Target, an RNase H type-1 domain-containing protein from Araneoidea: MSRRLHGRVCCAFDEWLRIFTDGSLPSDSPNAGAGVFSEFFSFYIPVGRGTAFDGEIAAIRPALSWLQCHLEKFTRAVILCDSRAAQLAIVSNNNAKSQDILDCRYHLENLASLEKTIVLQ

Starting nanobody: DVQLVESGGGLVQPGGSLRLSCAASESFLSNGFVAWYRQGPGEQRELVAVISSRGRADYADSVKGRFTISRDNAKNMVYLLMSNLRPEDTAVYYCNRGFNGPWGQGTQVTVSS

The predicted pose of the binder on its target:
Amino acid sequence: MSRRLHGRVCCAFDEWLRIFTDGSLPSDSPNAGAGVFSEFFSFYIPVGRGTAFDGEIAAIRPALSWLQCHLEKFTRAVILCDSRAAQLAIVSNNNAKSQDILDCRYHLENLASLEKTIVLQ
Amino acid sequence: DVQLVESGGGLVQPGGSLRLSCAASESFLSNGFVAWYRQGPGEQRELVAVISSRGRADYADSVKGRFTISRDNAKNMVYLLMSNLRPEDTAVYYCNRGFNGPWGQGTQVTVSS
Repeated sequence: MSRRLHGRVCCAFDEWLRIFTDGSLPSDSPNAGAGVFSEFFSFYIPVGRGTAFDGEIAAIRPALSWLQCHLEKFTRAVILCDSRAAQLAIVSNNNAKSQDILDCRYHLENLASLEKTIVLQ
Repeated sequence: DVQLVESGGGLVQPGGSLRLSCAASESFLSNGFVAWYRQGPGEQRELVAVISSRGRADYADSVKGRFTISRDNAKNMVYLLMSNLRPEDTAVYYCNRGFNGPWGQGTQVTVSS
């Protein structure tokens, strides 16, 4: 018998909050979109014209912003995305190609300084 | 104003299989996630599986290797194929685009020997 009778408020200390991102462009649509899905939230952001890479960055940025606004929900989070290029762009020390990438890097640095563990996979 | 309708539930023996369907009235699948949830007797609703617009899927640990989520964008359908069913899989199953309401009526799956 489960001892939990209520919906979850937060993750346990050693539990990973899984956040899924999807920056796909439908083959029959000119509009890129950015989807974000997790246990605690789900949203979709229109991106306009762009590549799948642009859409994936557009999904990762607000996912990181959400984490920064809900520090009480988790200690560890993993962002599960389909674009290795987006992952590398965000974790690199090289020149950022866009403000969105720079914003992602700053969110990651701030979360690390607050002793949160964030992994992009 | 998209309405999701679940179907395909039923009574099945342990080890059996069922295929659940999630139908939508509009083309809501073009750029979004669809997920299956379940709620057992006296339990909270839990995430079972999720699929992206491009078909990337993930699963709760309790169902990995036994359940498969898939989609058919031409028919605006999402499916959950459940194999090797166990009594603890007994629940009302719902599809949704996350935790946003409203929820449908769901489809009952009962696994009993």

The site centred on target strands carrying Phe20, Phe37 and Leu80, with acidic Asp22, Glu39 and Asp82 nearby. Numbering is sequential along each chain and follows no antibody scheme. All structures and outcomes were computed, and none was measured.

The first design combined F33N, G98K and F99W. In CDR1, Phe33 had packed against target residues Phe20 to Asp22 and Gly35 to Phe37. In CDR3, Gly98 had grazed target Phe37 and Ser42, and Phe99 had no consistent partner. The predicted binding call was a large loss. No reliable pose emerged, perhaps because asparagine could not cover the strands as a ring did.

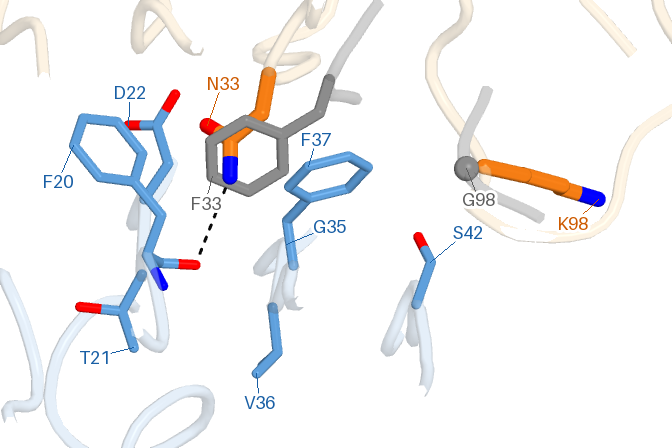
F33N and G98K near target Phe20, Phe37 and Ser42, with old side chains gray, new ones orange and target residues blue. In every panel, a dashed line is a polar contact in that particular model; only those that persist from model to model count as bonds in the text.

R56I and D58Q changed CDR2. Arg56 had packed against target Leu80, hydrogen-bonded to the Cys81 backbone and paired with Asp82, while Asp58 had paired with target Arg18 and touched Phe20. Checked in silico, this looked like a severe downgrade. The binder could not be placed with confidence, plausibly because both salt bridges were removed.

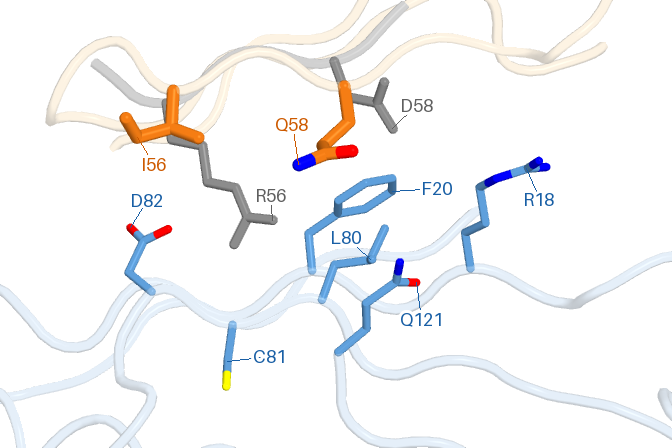
R56I and D58Q near target Arg18, Phe20, Leu80 and Asp82.

Next came S53G, R97Y and F99Y. Ser53 had hydrogen-bonded to target Asp22 and Ser24, whereas Arg97 and Phe99 had no lasting contacts. The modelled binder appeared to roughly match the running best, so the starting design stayed. In a shifted pose, Tyr99 met target Phe41, Gly53 and Tyr97 made only glancing contact, and Arg56 left target Leu80 and Cys81. Gains and losses may have cancelled.

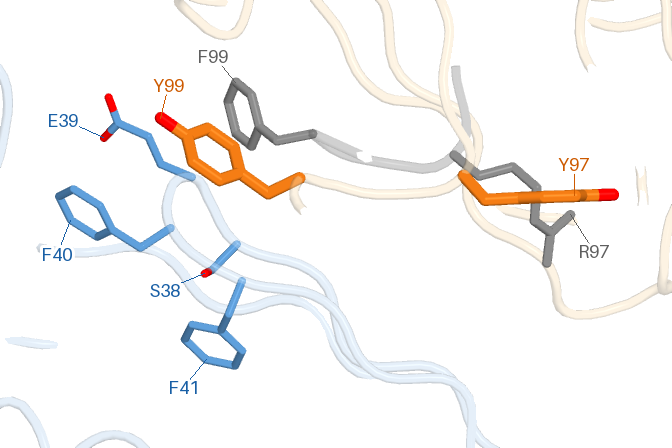
F99Y and R97Y near target Glu39, Phe40 and Phe41.

S52Y, R56L and D58K replaced a serine resting on target Asp22 and the partners of target Asp82 and Arg18. The set was predicted to be highly detrimental to binding, and gave no dependable pose. Lysine may have repelled target Arg18, and tyrosine may have crowded Asp22.

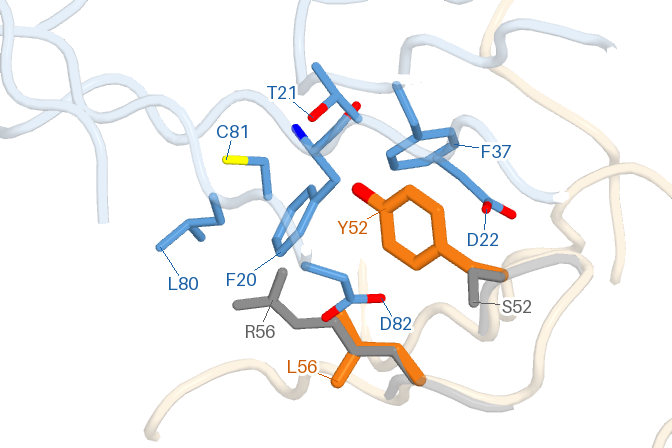
S52Y and R56L laid onto the earlier pose, near target Asp22, Leu80 and Asp82.

N31D, R54N and D58L followed. Asn31 had hydrogen-bonded to target Tyr44, Arg54 had brushed target Asp22 and Ala52, and Asp58 had paired with target Arg18. Predicted binding was impaired. The pose was unresolved, but adding an acid and removing an arginine near an acidic patch could have hurt, as could losing the salt bridge.

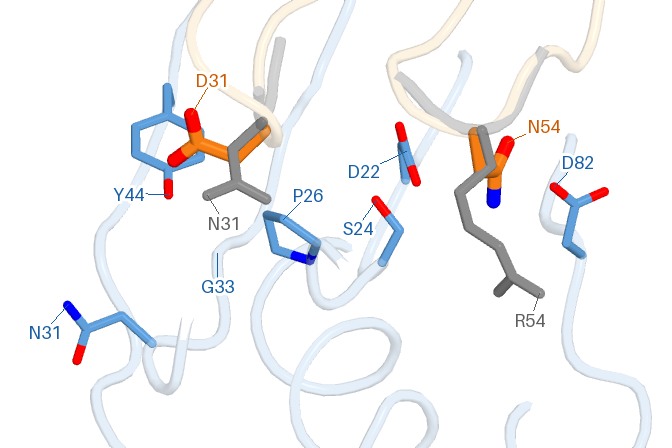
N31D and R54N laid onto the earlier pose, near target Asp22, Tyr44 and Asp82.

N31L, F33H and N100H altered the partner of target Tyr44, the ring spanning target Phe20 and Phe37, and an asparagine skimming target Ser42. The computed call was a loss, with no trustworthy placement. Histidine, like asparagine before it, may have been too polar to stand in for binder Phe33.

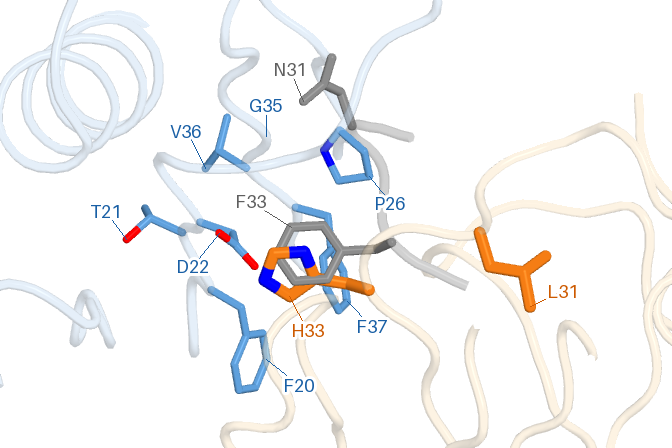
F33H and N31L near target Phe20, Pro26 and Phe37.

N31Y, S52F and R56Y put aromatics at positions that had contacted target Tyr44, Asp22 and the Leu80 to Asp82 stretch, respectively. In silico, this looked like a major downgrade. No convincing complex formed, possibly because a ring did not fit at binder position 52 or because the charge of Arg56 was missed.

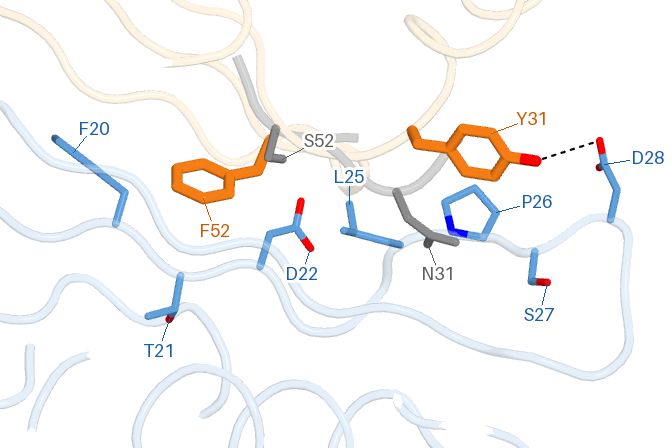
N31Y and S52F near target Phe20, Asp22 and Pro26.

S52L and R54N changed two residues beside target Asp22, which Ser52 had packed against and Arg54 had only grazed. The binder appeared in the prediction to fall far short of the running best. Its pose was uncertain, though a greasy side chain and one less positive charge would both be expected to suit that carboxylate poorly.

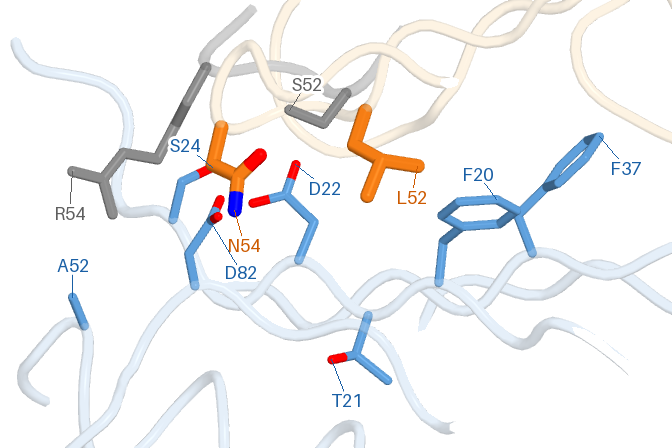
S52L and R54N laid onto the earlier pose, near target Asp22, Ala52 and Asp82.

S53Y and D58Y replaced the serine bonded to target Asp22 and Ser24 and the aspartate paired with target Arg18. The pair was predicted to be beneficial for binding and became the running best. The pose shifted, with Tyr53 on target Pro26 and Tyr58 on target Phe20 and Leu80. Binder Arg56 left Leu80, and binder Lys64 no longer sat near the like charge of target Arg18. Ring packing probably outweighed the lost polar bonds, although neither mutation was tested alone.

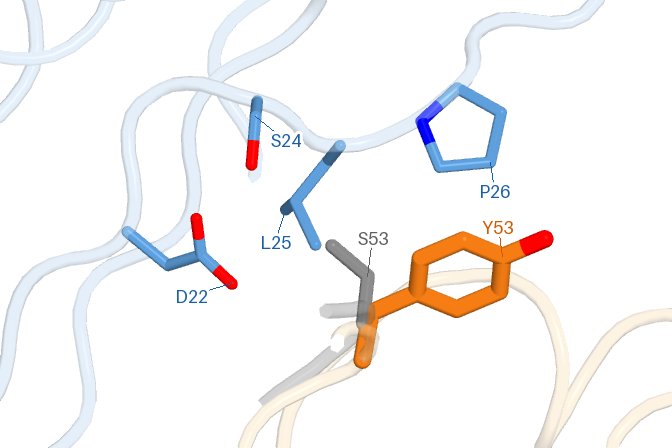
S53Y near target Asp22, Ser24 and Pro26.

On that background, Y53E, Y58I and G98S replaced the rings on target Pro26, Phe20 and Leu80, and the glycine near target Phe37. Modelled binding was badly impaired, and no pose was credible. Lost ring packing and a new acid near target Asp22 were both plausible causes.

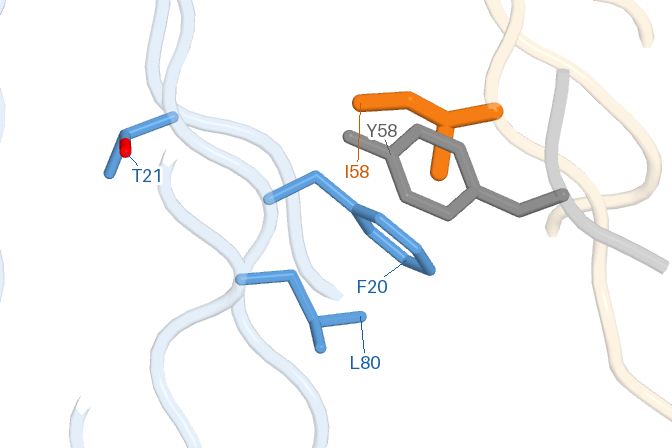
Y58I near target Phe20, Thr21 and Leu80.

G32F, V50W and G98Q enlarged three small residues. Val50 had packed against target Phe20 and Phe37, Gly32 had skimmed target Leu25, and Gly98 had skimmed target Phe37 and Ser42. The predicted call was a heavy loss. The binder found no clear position, suggesting too little room for the added bulk.

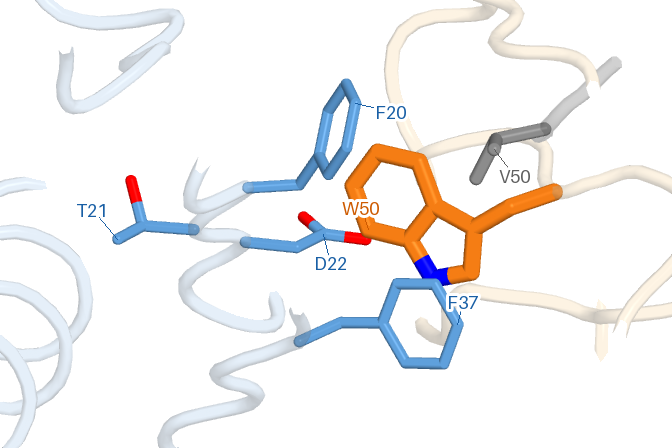
V50W near target Phe20, Asp22 and Phe37.

R56I and Y58F removed the arginine engaging target Cys81 and Asp82, and the hydroxyl of the ring on target Phe20 and Leu80. Checked computationally, this looked like a downgrade. Phe58 kept the ring's contacts, while Ile56 touched Asp82 without the salt bridge or the hydrogen bond to Cys81. The pose shifted and added contacts elsewhere, which apparently did not make up for the missing polar groups.

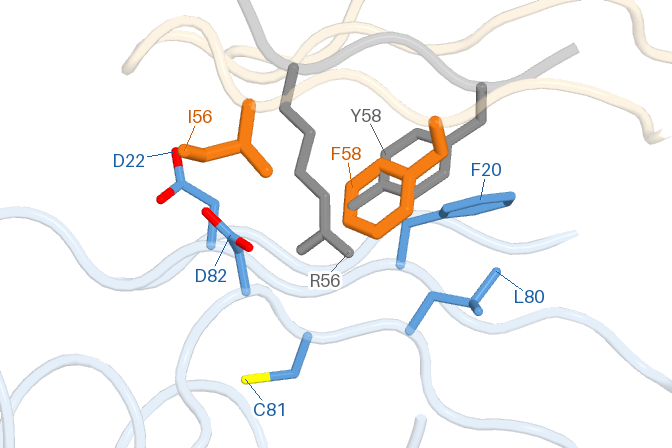
R56I and Y58F near target Phe20, Leu80, Cys81 and Asp82.

Another design carried L29F, N31G and F99R. In the running best, Leu29 had no regular partner, Asn31 only brushed target Leu25 and Tyr44, and Phe99 lay against target Glu39. The modelled binder appeared to outbind the running best by a wide margin, and all three mutations were kept. Arg99 retained the packing and added a salt bridge to Glu39, while Phe29 and Gly31 made little or no contact. Binder Ser30, Tyr53 and Arg54 gained contacts with target Tyr44, Ser24 and the Gly23 backbone, respectively, and Arg56 lost its bond to target Cys81. Charge pairing was the simplest explanation, but the CDR1 mutations may have helped indirectly.

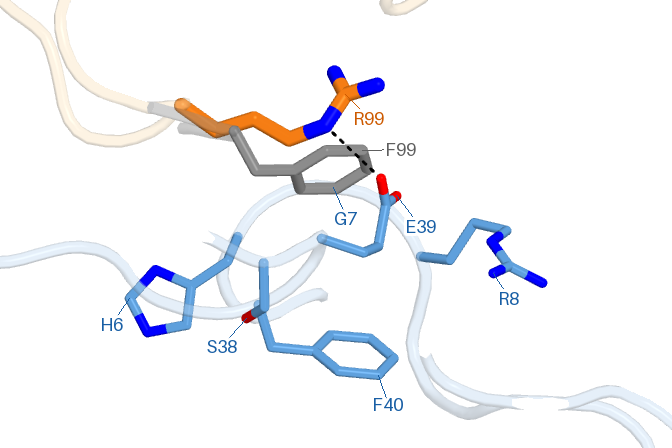
F99R near target Ser38, Glu39 and Phe40.

S52N, Y53N and R54Y came next. Ser52 had rested on target Asp22, Tyr53 had covered target Ser24 and Pro26, and Arg54 had bonded to target Gly23 and formed salt bridges with Asp22 and Asp82. The set was predicted to be strongly detrimental. No firm pose remained, probably reflecting the removal of both a ring and a well-paired charge.

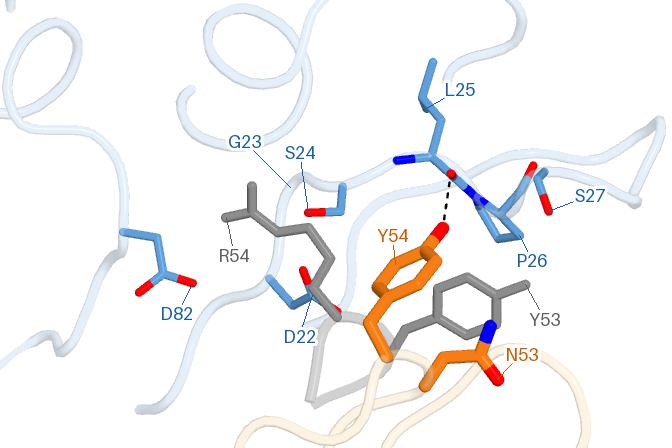
R54Y and Y53N near target Asp22, Gly23, Pro26 and Asp82.

Y53S and R99F restored the starting residues opposite target Ser24, Pro26 and Glu39. Computed binding was sharply impaired. In a shifted pose, Ser53 hydrogen-bonded to target Asp22, Phe99 touched Glu39 without a salt bridge, and binder Ser30 left target Tyr44. This supported the value of Tyr53 and Arg99 as a pair, without separating them.

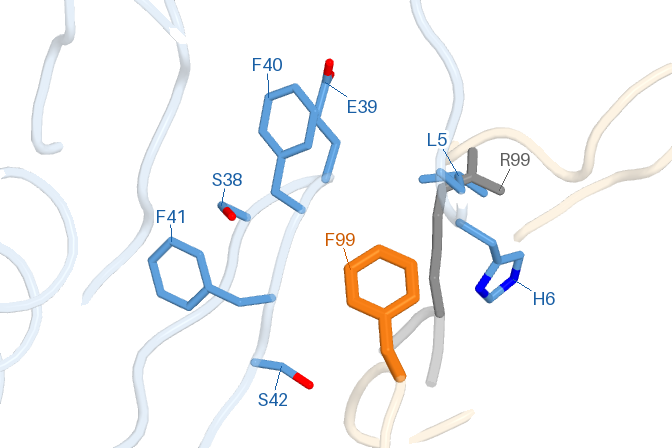
R99F near target Glu39, Phe40 and Phe41.

S52G, R97Q and G98S changed the serine on target Asp22, an arginine whose backbone bonded to target Ser42, and the glycine grazing target Phe37 and Ser42. The predicted call was a large loss. Gln97 kept the backbone bond, while Gly52 and Ser98 made only slight contact. As the pose moved, Tyr53 left target Pro26 and Arg99 lost its salt bridge to target Glu39, though each gained a hydrogen bond involving backbone. The harm may therefore have been indirect.

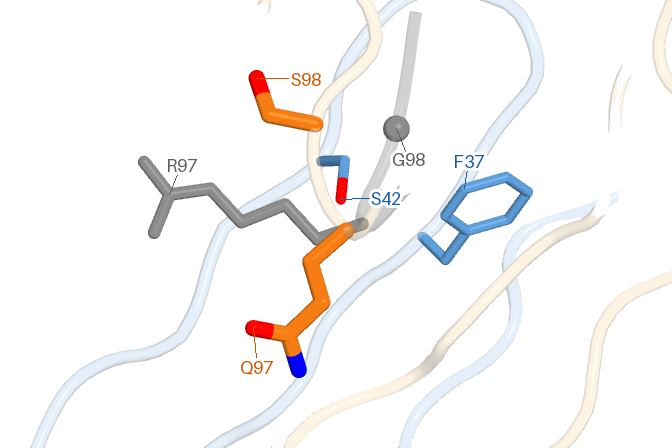
R97Q and G98S near target Phe37 and Ser42.

The best design overall carried L29F, N31G, S53Y, D58Y and F99R: DVQLVESGGGLVQPGGSLRLSCAASESFFSGGFVAWYRQGPGEQRELVAVISYRGRAYYADSVKGRFTISRDNAKNMVYLLMSNLRPEDTAVYYCNRGRNGPWGQGTQVTVSS

It was predicted to bind far better than the start, with moderate confidence in the modelled interface.

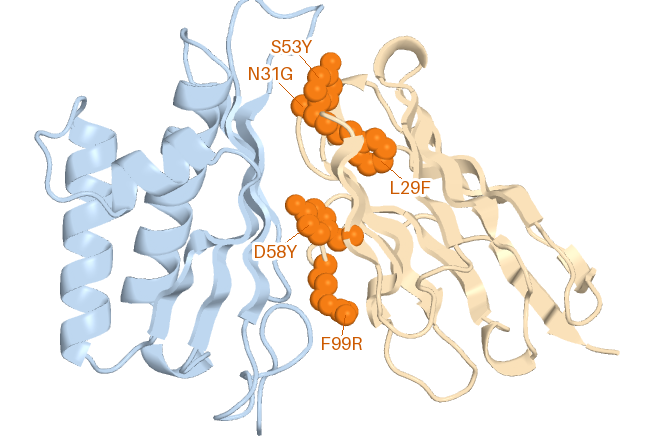
The final complex, with the target pale blue, the binder pale orange and side chains that differ from the start as orange spheres.

The predictions favored a hydrophobic core of binder Phe33, Ala35, Leu47 and Val50 over target Phe20 and Phe37, extended by Tyr58 toward target Leu80 and Tyr53 toward target Pro26. Around it, they favored arginines facing the target's acids: Arg54 at Asp22 and Asp82, Arg56 at Asp82, and Arg99 at Glu39. They disfavored designs with a polar residue at binder position 33, bulk at 50, or any tested replacement of Ser52, Arg54, Arg56 or Gly98. Because mutations always came in groups, each of these single-position preferences remained an inference.